# Side-chain substitutions in a minibinder against a GH3 C-terminal domain-containing protein

The target is a GH3 C-terminal domain-containing protein from Pseudomonadota.

Target sequence: MQDGLLLSGALPVTLLALDEARGRTPGYVLLVECDEGVPDQRRLAMQNDLATQVEKALQANFHYKLARELGQLQHAACVALPHMRQIYMDQCRERGMIEGNIKIEPLRHWRGAVPAMLRESLDA

Starting binder: SLDADVERFLRALSPEARRLYERYPDSAAAAILALILDQPSLAVAIILDLSGATIESSRVEAVDGGREFRVHVDYTDKDGRRRRETHTVALDPN

Here is the predicted structure of the unmutated complex.
Amino acid sequence: MQDGLLLSGALPVTLLALDEARGRTPGYVLLVECDEGVPDQRRLAMQNDLATQVEKALQANFHYKLARELGQLQHAACVALPHMRQIYMDQCRERGMIEGNIKIEPLRHWRGAVPAMLRESLDA
Amino acid sequence: SLDADVERFLRALSPEARRLYERYPDSAAAAILALILDQPSLAVAIILDLSGATIESSRVEAVDGGREFRVHVDYTDKDGRRRRETHTVALDPN
Repeated sequence: MQDGLLLSGALPVTLLALDEARGRTPGYVLLVECDEGVPDQRRLAMQNDLATQVEKALQANFHYKLARELGQLQHAACVALPHMRQIYMDQCRERGMIEGNIKIEPLRHWRGAVPAMLRESLDA
Repeated sequence: SLDADVERFLRALSPEARRLYERYPDSAAAAILALILDQPSLAVAIILDLSGATIESSRVEAVDGGREFRVHVDYTDKDGRRRRETHTVALDPN
């Protein structure tokens, strides 16, 4: 752990296990909410750093490490946006997921089409 | 020997993860993701660690025939406050 890296202006929202049927190798994406007004360069550096930290943590799991070595999972990624919590909840509603007063859980298995807010970031 | 690697991989799966793999046979990726869910506390630990928390203990409870997990965690948050939470980890039902 790089002690408390997210304490300054960023909050983790959830970890998505993306599982698309075609065209994209599955993988894990950390969603992070950042402050509005963070310069793009700083936001992108944050994403790269957090993706590296998530990958390192996942690699401690034997099955994850093996799947990565076999090319069955992509390197972990991170997408940081202002208002990410609300954006994510809107995407969940569009898929017909039940929301109510439901807490966002730390891990969400996401099958099918990649959420719209992530496509441009993950296609890079 | 890709077949041999896959067979070794399958033998290492928990019964719950293997059952998931067998349920989605045309998506090897789904079975690989299920391996992370075989250790449901891992994702909780990652989120808490990134939040600056220190995990004191965790326990995993399988429910609904192993399709859903409750992760019970005791942790000290970034401000030094002791907290106890239960998180749900589940696969997309579709």

All structures and binding effects described here are computed predictions, not measurements.

## 1. Y24W and I36F

In the starting binder, the first baseline, loop residue Y24 has no stable target contact, and I36 in helix 4 grazes target Y28. With Y24W and I36F, the modelled interface deteriorates. F36 rests on target Y28 and binder L13 reaches target H63, while W24 stays unengaged. These added contacts do not explain the decline.

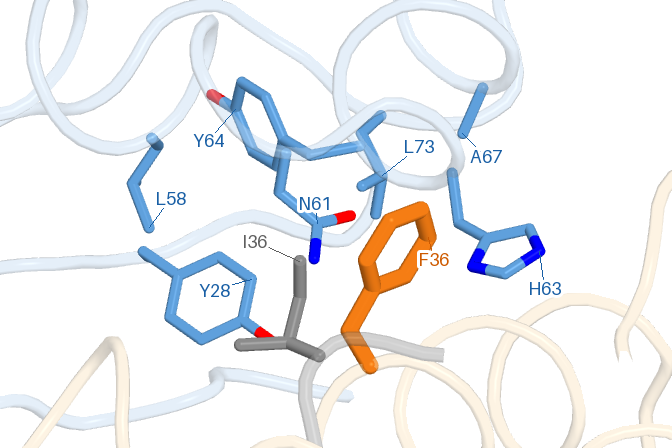
I36F, with the old side chain gray, the new one orange, and target residues including Y28 and H63 blue. Each close-up shows one of several predicted models, with close polar atoms joined by dashes; the text counts only contacts that most of the models share.

## 2. L35V and I47V

L35V shortens a helix 4 residue that skims target N61 and H63, and I47V trims a helix 5 residue lying on target T14 and P106. The modelled interface improves, and this mutant becomes the baseline. V35 packs against target H63 and Y64, V47 against P12 and P106, and binder I36 gains target H109. Smaller side chains may let the helices seat more closely, though neither substitution can be credited alone.

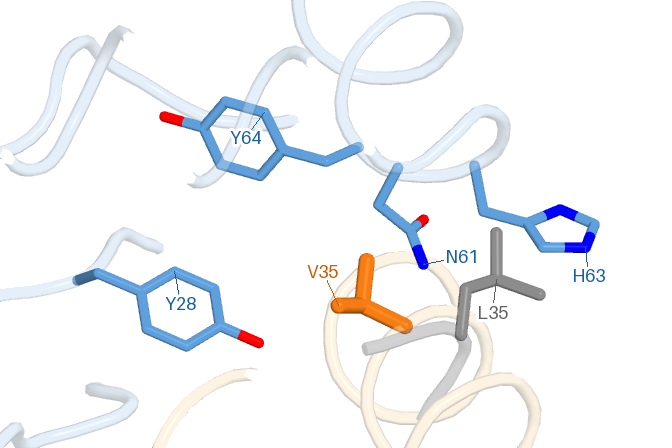
L35V beside target Y28, N61, H63 and Y64.

## 3. Y24F and D92G

Y24F alters a residue that now brushes target R111. D92G removes a loop side chain that forms a salt bridge with target R95, from a residue that also packs and hydrogen-bonds with H109 and R111. The modelled interface deteriorates sharply, and no reliable pose emerges. Losing the salt bridge and loosening the backbone is a plausible cause, but Y24F may contribute.

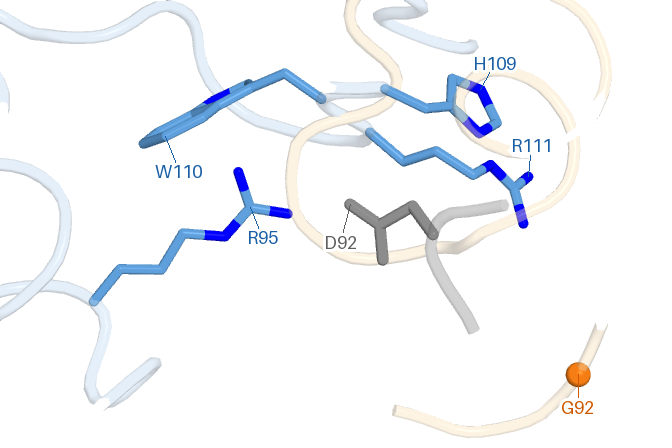
D92G, overlaid on the baseline pose, with target R95, H109 and R111.

## 4. D38S

Binder D38, in helix 4, hydrogen-bonds to target N61 and leans on H63. D38S causes a large deterioration in the modelled interface, leaving the binder's placement uncertain. Serine is shorter and uncharged, and probably cannot stand in for the carboxylate.

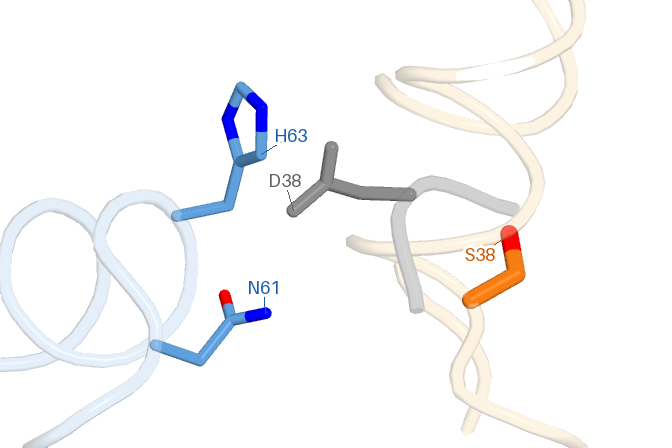
D38S, overlaid on the baseline pose, with target N61 and H63.

## 5. D5N and I32K

D5N neutralizes a helix 1 residue touching target F62, while I32K puts a charge where helix 4 meets target A17, Y28 and L73. The modelled interface deteriorates greatly. N5 moves to target L70, K32 moves to P26 and Q72, and binder I36 loses target L107 and H109. Lysine likely suits the hydrophobic patch poorly, although its effect is not isolated.

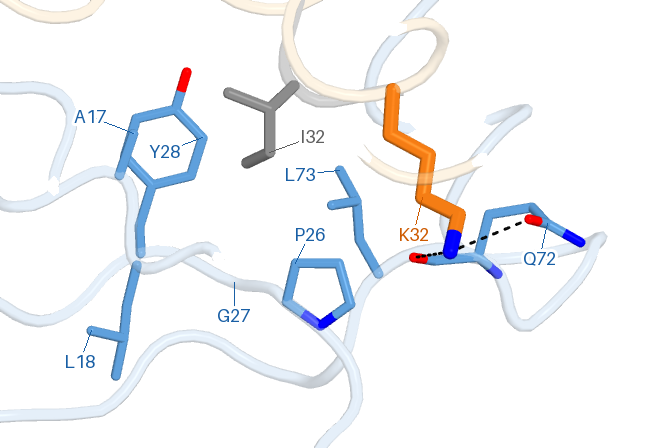
I32K among target A17, P26, Y28, Q72 and L73.

## 6. D38S and H87F

This mutant pairs D38S, at the contact with target N61 and H63, with H87F in strand 3, where histidine hydrogen-bonds to target E105 and rests on P106. Severe deterioration of the modelled interface follows, with no dependable pose. Phenylalanine cannot make that hydrogen bond, but D38S is already so damaging alone that little can be inferred about position 87.

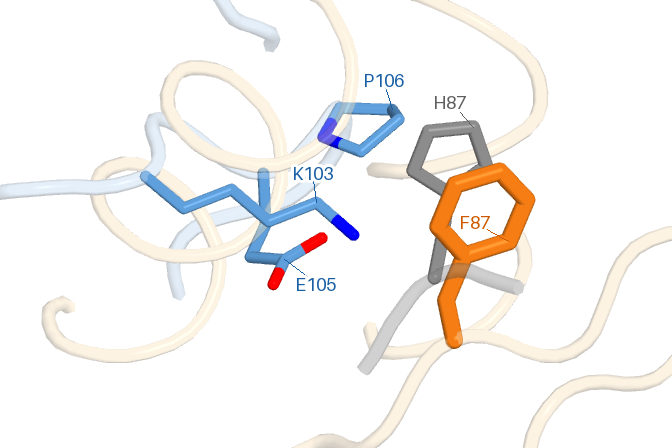
H87F, overlaid on the baseline pose, with target K103, E105 and P106.

## 7. A28Y

A28Y places an aromatic ring in helix 3, where alanine touches target P26. The modelled interface deteriorates markedly. The new tyrosine keeps target P26 and adds Q72, while binder D5, F9 and A12 gain contacts with target L70, L66 and H63, respectively. Such scattered changes suggest that the bulk nudges the binder into a less favorable position.

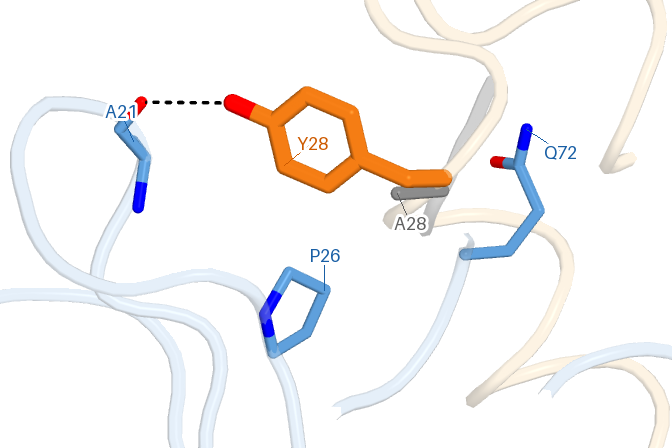
A28Y near target A21, P26 and Q72.

## 8. I46Q

Binder I46, in helix 5, lies against target A57 and L58. Under I46Q the modelled interface deteriorates steeply, and the binder cannot be placed with confidence. Burying an amide against these nonpolar side chains probably costs hydrogen bonds to water without replacing them.

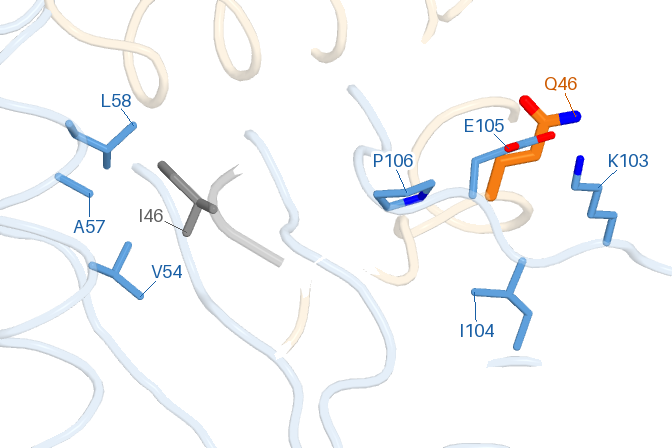
I46Q, overlaid on the baseline pose, with target V54, A57, L58 and P106.

## 9. D38E

D38E lengthens the acid facing target N61 and H63 by one methylene. The modelled interface deteriorates, though less than with serine. E38 still touches target H63 but loses the hydrogen bond to N61, while binder L2 and F9 gain target L70 and L66. The charge may help, but the bond seems to require aspartate's reach.

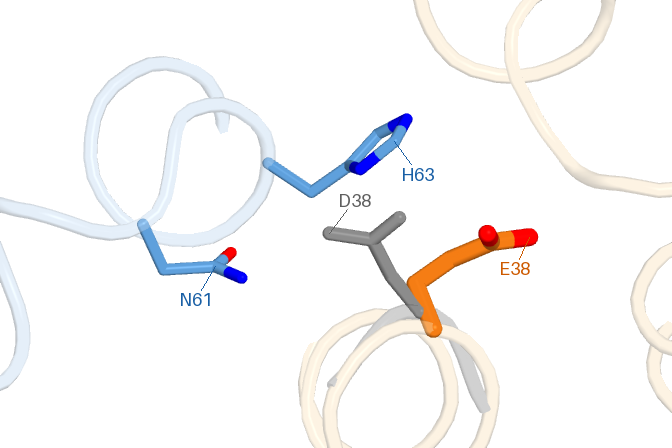
D38E beside target N61 and H63.

## 10. D49Y and D92E

D49Y replaces a helix 5 residue that just reaches target D3, and D92E extends the acid engaging target R95, H109 and R111. Together they make the modelled interface deteriorate. Y49 only grazes target Q53, and E92 preserves the aspartate's interactions. Binder F9 gains target L66 as binder I36 loses target H109. The contacts offer no clear explanation.

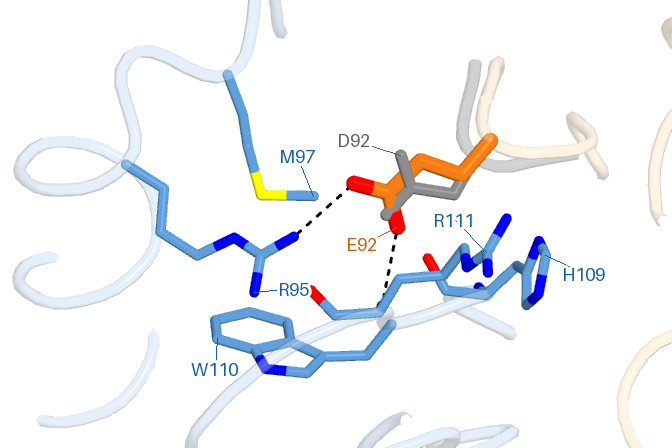
D92E with target R95, H109 and R111.

## 11. L42F

Binder L42, in helix 5, sits against target L58 and N61. With L42F, the modelled interface deteriorates substantially. The ring keeps both partners and adds target A60, but binder D38 loses its hydrogen bond to target N61, and binder A31 leaves target L73. The larger residue appears to wedge helix 4 away from its partners.

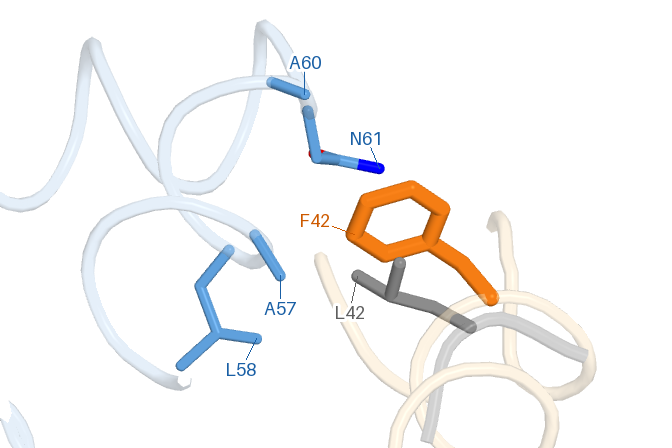
L42F against target A57, L58, A60 and N61.

## 12. A31I and V35E

In helix 4, A31I enlarges a residue touching target L73, and V35E charges one packed against target H63 and Y64. The modelled interface deteriorates heavily. I31 has no lasting contact, E35 scarcely reaches target H63, and binder A34 loses that histidine. Crowding, the cost of burying an acid, or both could be responsible.

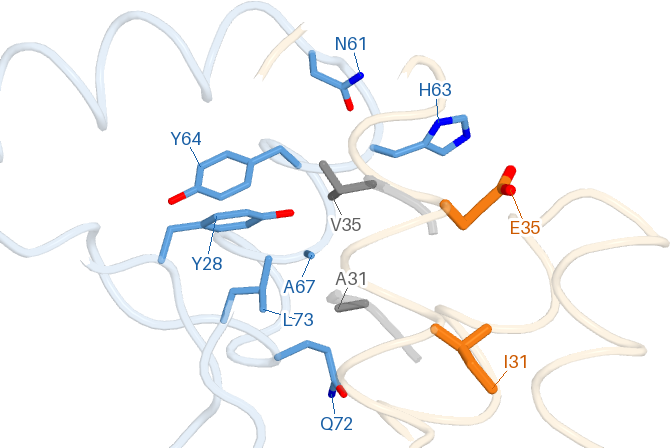
V35E and A31I with target H63, Y64 and L73.

## 13. D38N and V89L

D38N turns the acid at target N61 and H63 into an amide, while V89L enlarges a strand 3 residue that skims target L107. The result is a sharp deterioration of the modelled interface. L89 now packs against target L107, but N38 retains only H63, and binder V35 and I36 lose target H63 and H109, respectively. Aspartate's shape without its charge seems insufficient, though V89L may share the blame.

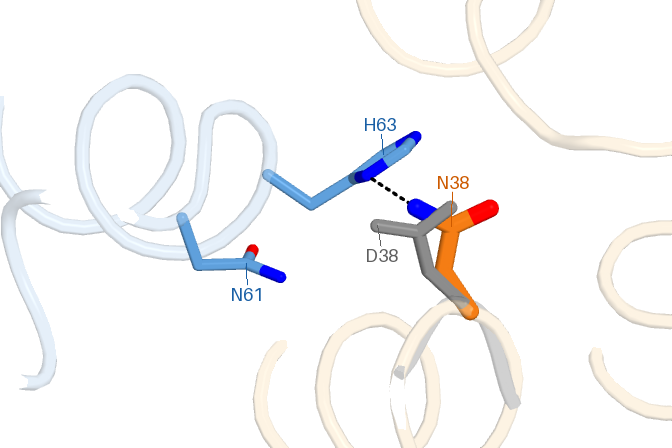
D38N beside target N61 and H63.

## 14. V47Y

Binder V47 touches target P12 and P106. When V47Y is introduced, the modelled interface deteriorates severely. Tyrosine meets the same prolines and binder V89 gains target L107, so the contacts leave the decline unexplained. The site may be too tight for a ring.

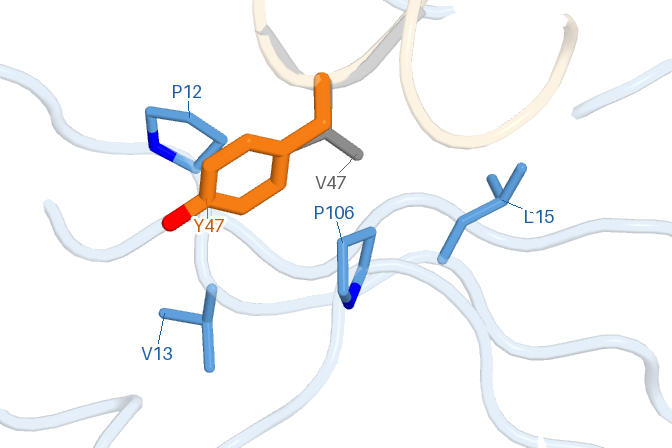
V47Y near target P12, V13, L15 and P106.

## 15. A28L

A28L puts a larger aliphatic residue at the binder's contact with target P26. The modelled interface deteriorates greatly. Leucine touches target Q72 instead, and despite gains elsewhere, binder A31, I32 and A34 lose target L73, A17 and H63, respectively. As with tyrosine, bulk here probably displaces the binder.

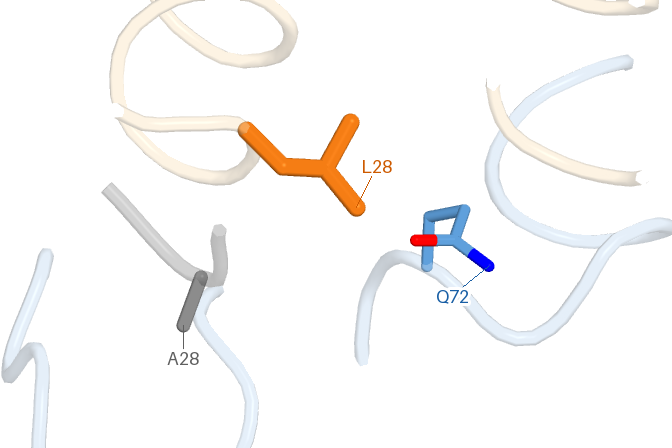
A28L near target Q72, with the old binder overlaid on the new pose.

## 16. G52L

G52L adds a side chain to a loop glycine in faint contact with target L6. The modelled interface deteriorates drastically, and no trustworthy pose is found. So slight a contact explains little; the loop may need glycine's small size or backbone freedom.

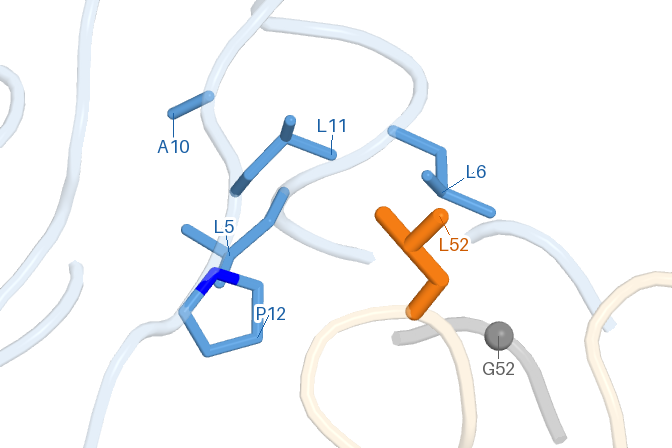
G52L, overlaid on the baseline pose, with target L5, L6 and P12.

## 17. L33D

Binder L33, in helix 4, only brushes target H109. With L33D the modelled interface improves, and the substitution joins the baseline. D33 forms a salt bridge with target R111, which apparently outweighs repulsion from nearby target D19.

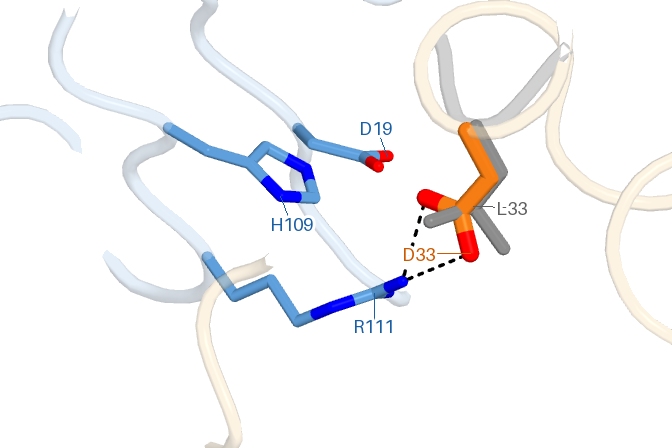
L33D with target D19, H109 and R111.

## 18. I32M and V47A

I32M changes a residue that now contacts target A17, D19, Y28, L73 and H109, and V47A shrinks the one on target P12 and P106. The modelled interface is essentially unchanged, so the baseline stays. M32 keeps target A17, Y28 and L73, trading the others for P26 and G27, while A47 merely grazes P12. Binder A43 gains target P106, but binder A31, L42 and T88 each lose a contact. These nonpolar replacements seem tolerated, although opposing effects could cancel.

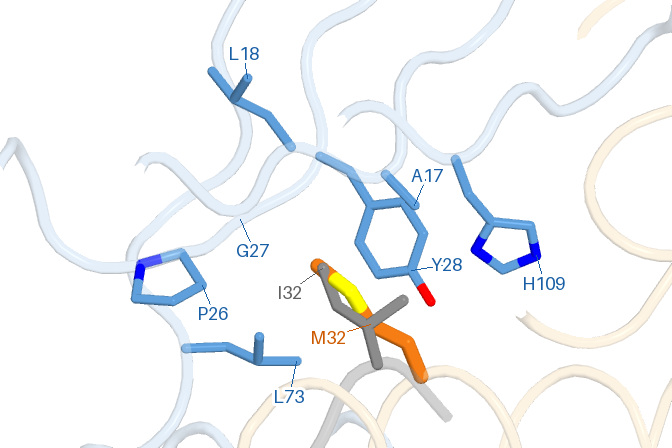
I32M among target A17, P26, G27, Y28 and L73.

## The best design and what the target wants

The best design is mutant 17, which carries L33D, L35V and I47V. Its modelled interface is confidently predicted and greatly improved over the start.

Final binder: SLDADVERFLRALSPEARRLYERYPDSAAAAIDAVILDQPSLAVAIVLDLSGATIESSRVEAVDGGREFRVHVDYTDKDGRRRRETHTVALDPN

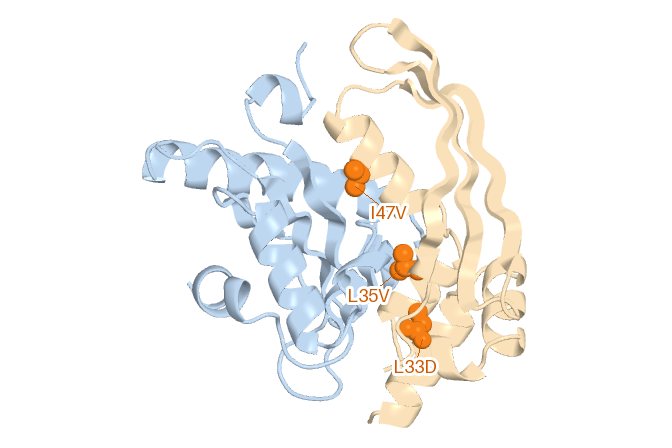
The final complex, with the target pale blue, the binder pale orange, and the L33D, L35V and I47V side chains as orange spheres.

The predictions favor a core of modestly sized nonpolar side chains on binder helices 4 and 5. Position 32 suits isoleucine, or perhaps methionine, against target A17, Y28 and L73, and valine at 35 fits target H63 and Y64. Binder L42 and I46 cover target L58, while a small residue at 47 meets target P12 and P106.

Around this core, they favor precisely placed acids: binder D38 for target N61, binder D33 for target R111 and, less certainly, binder D92 for target R95. No replacement tried at 38 matches aspartate. Binder H87 and T88 add hydrogen bonds to target E105, though their individual worth is untested.

The predictions disfavor extra bulk at binder positions 28, 42 and 47, leucine in place of G52, a polar residue at 46, and probably charge at 32 or 35. Larger side chains often gain contacts while the modelled interface deteriorates, so close fit appears to matter more than added contact.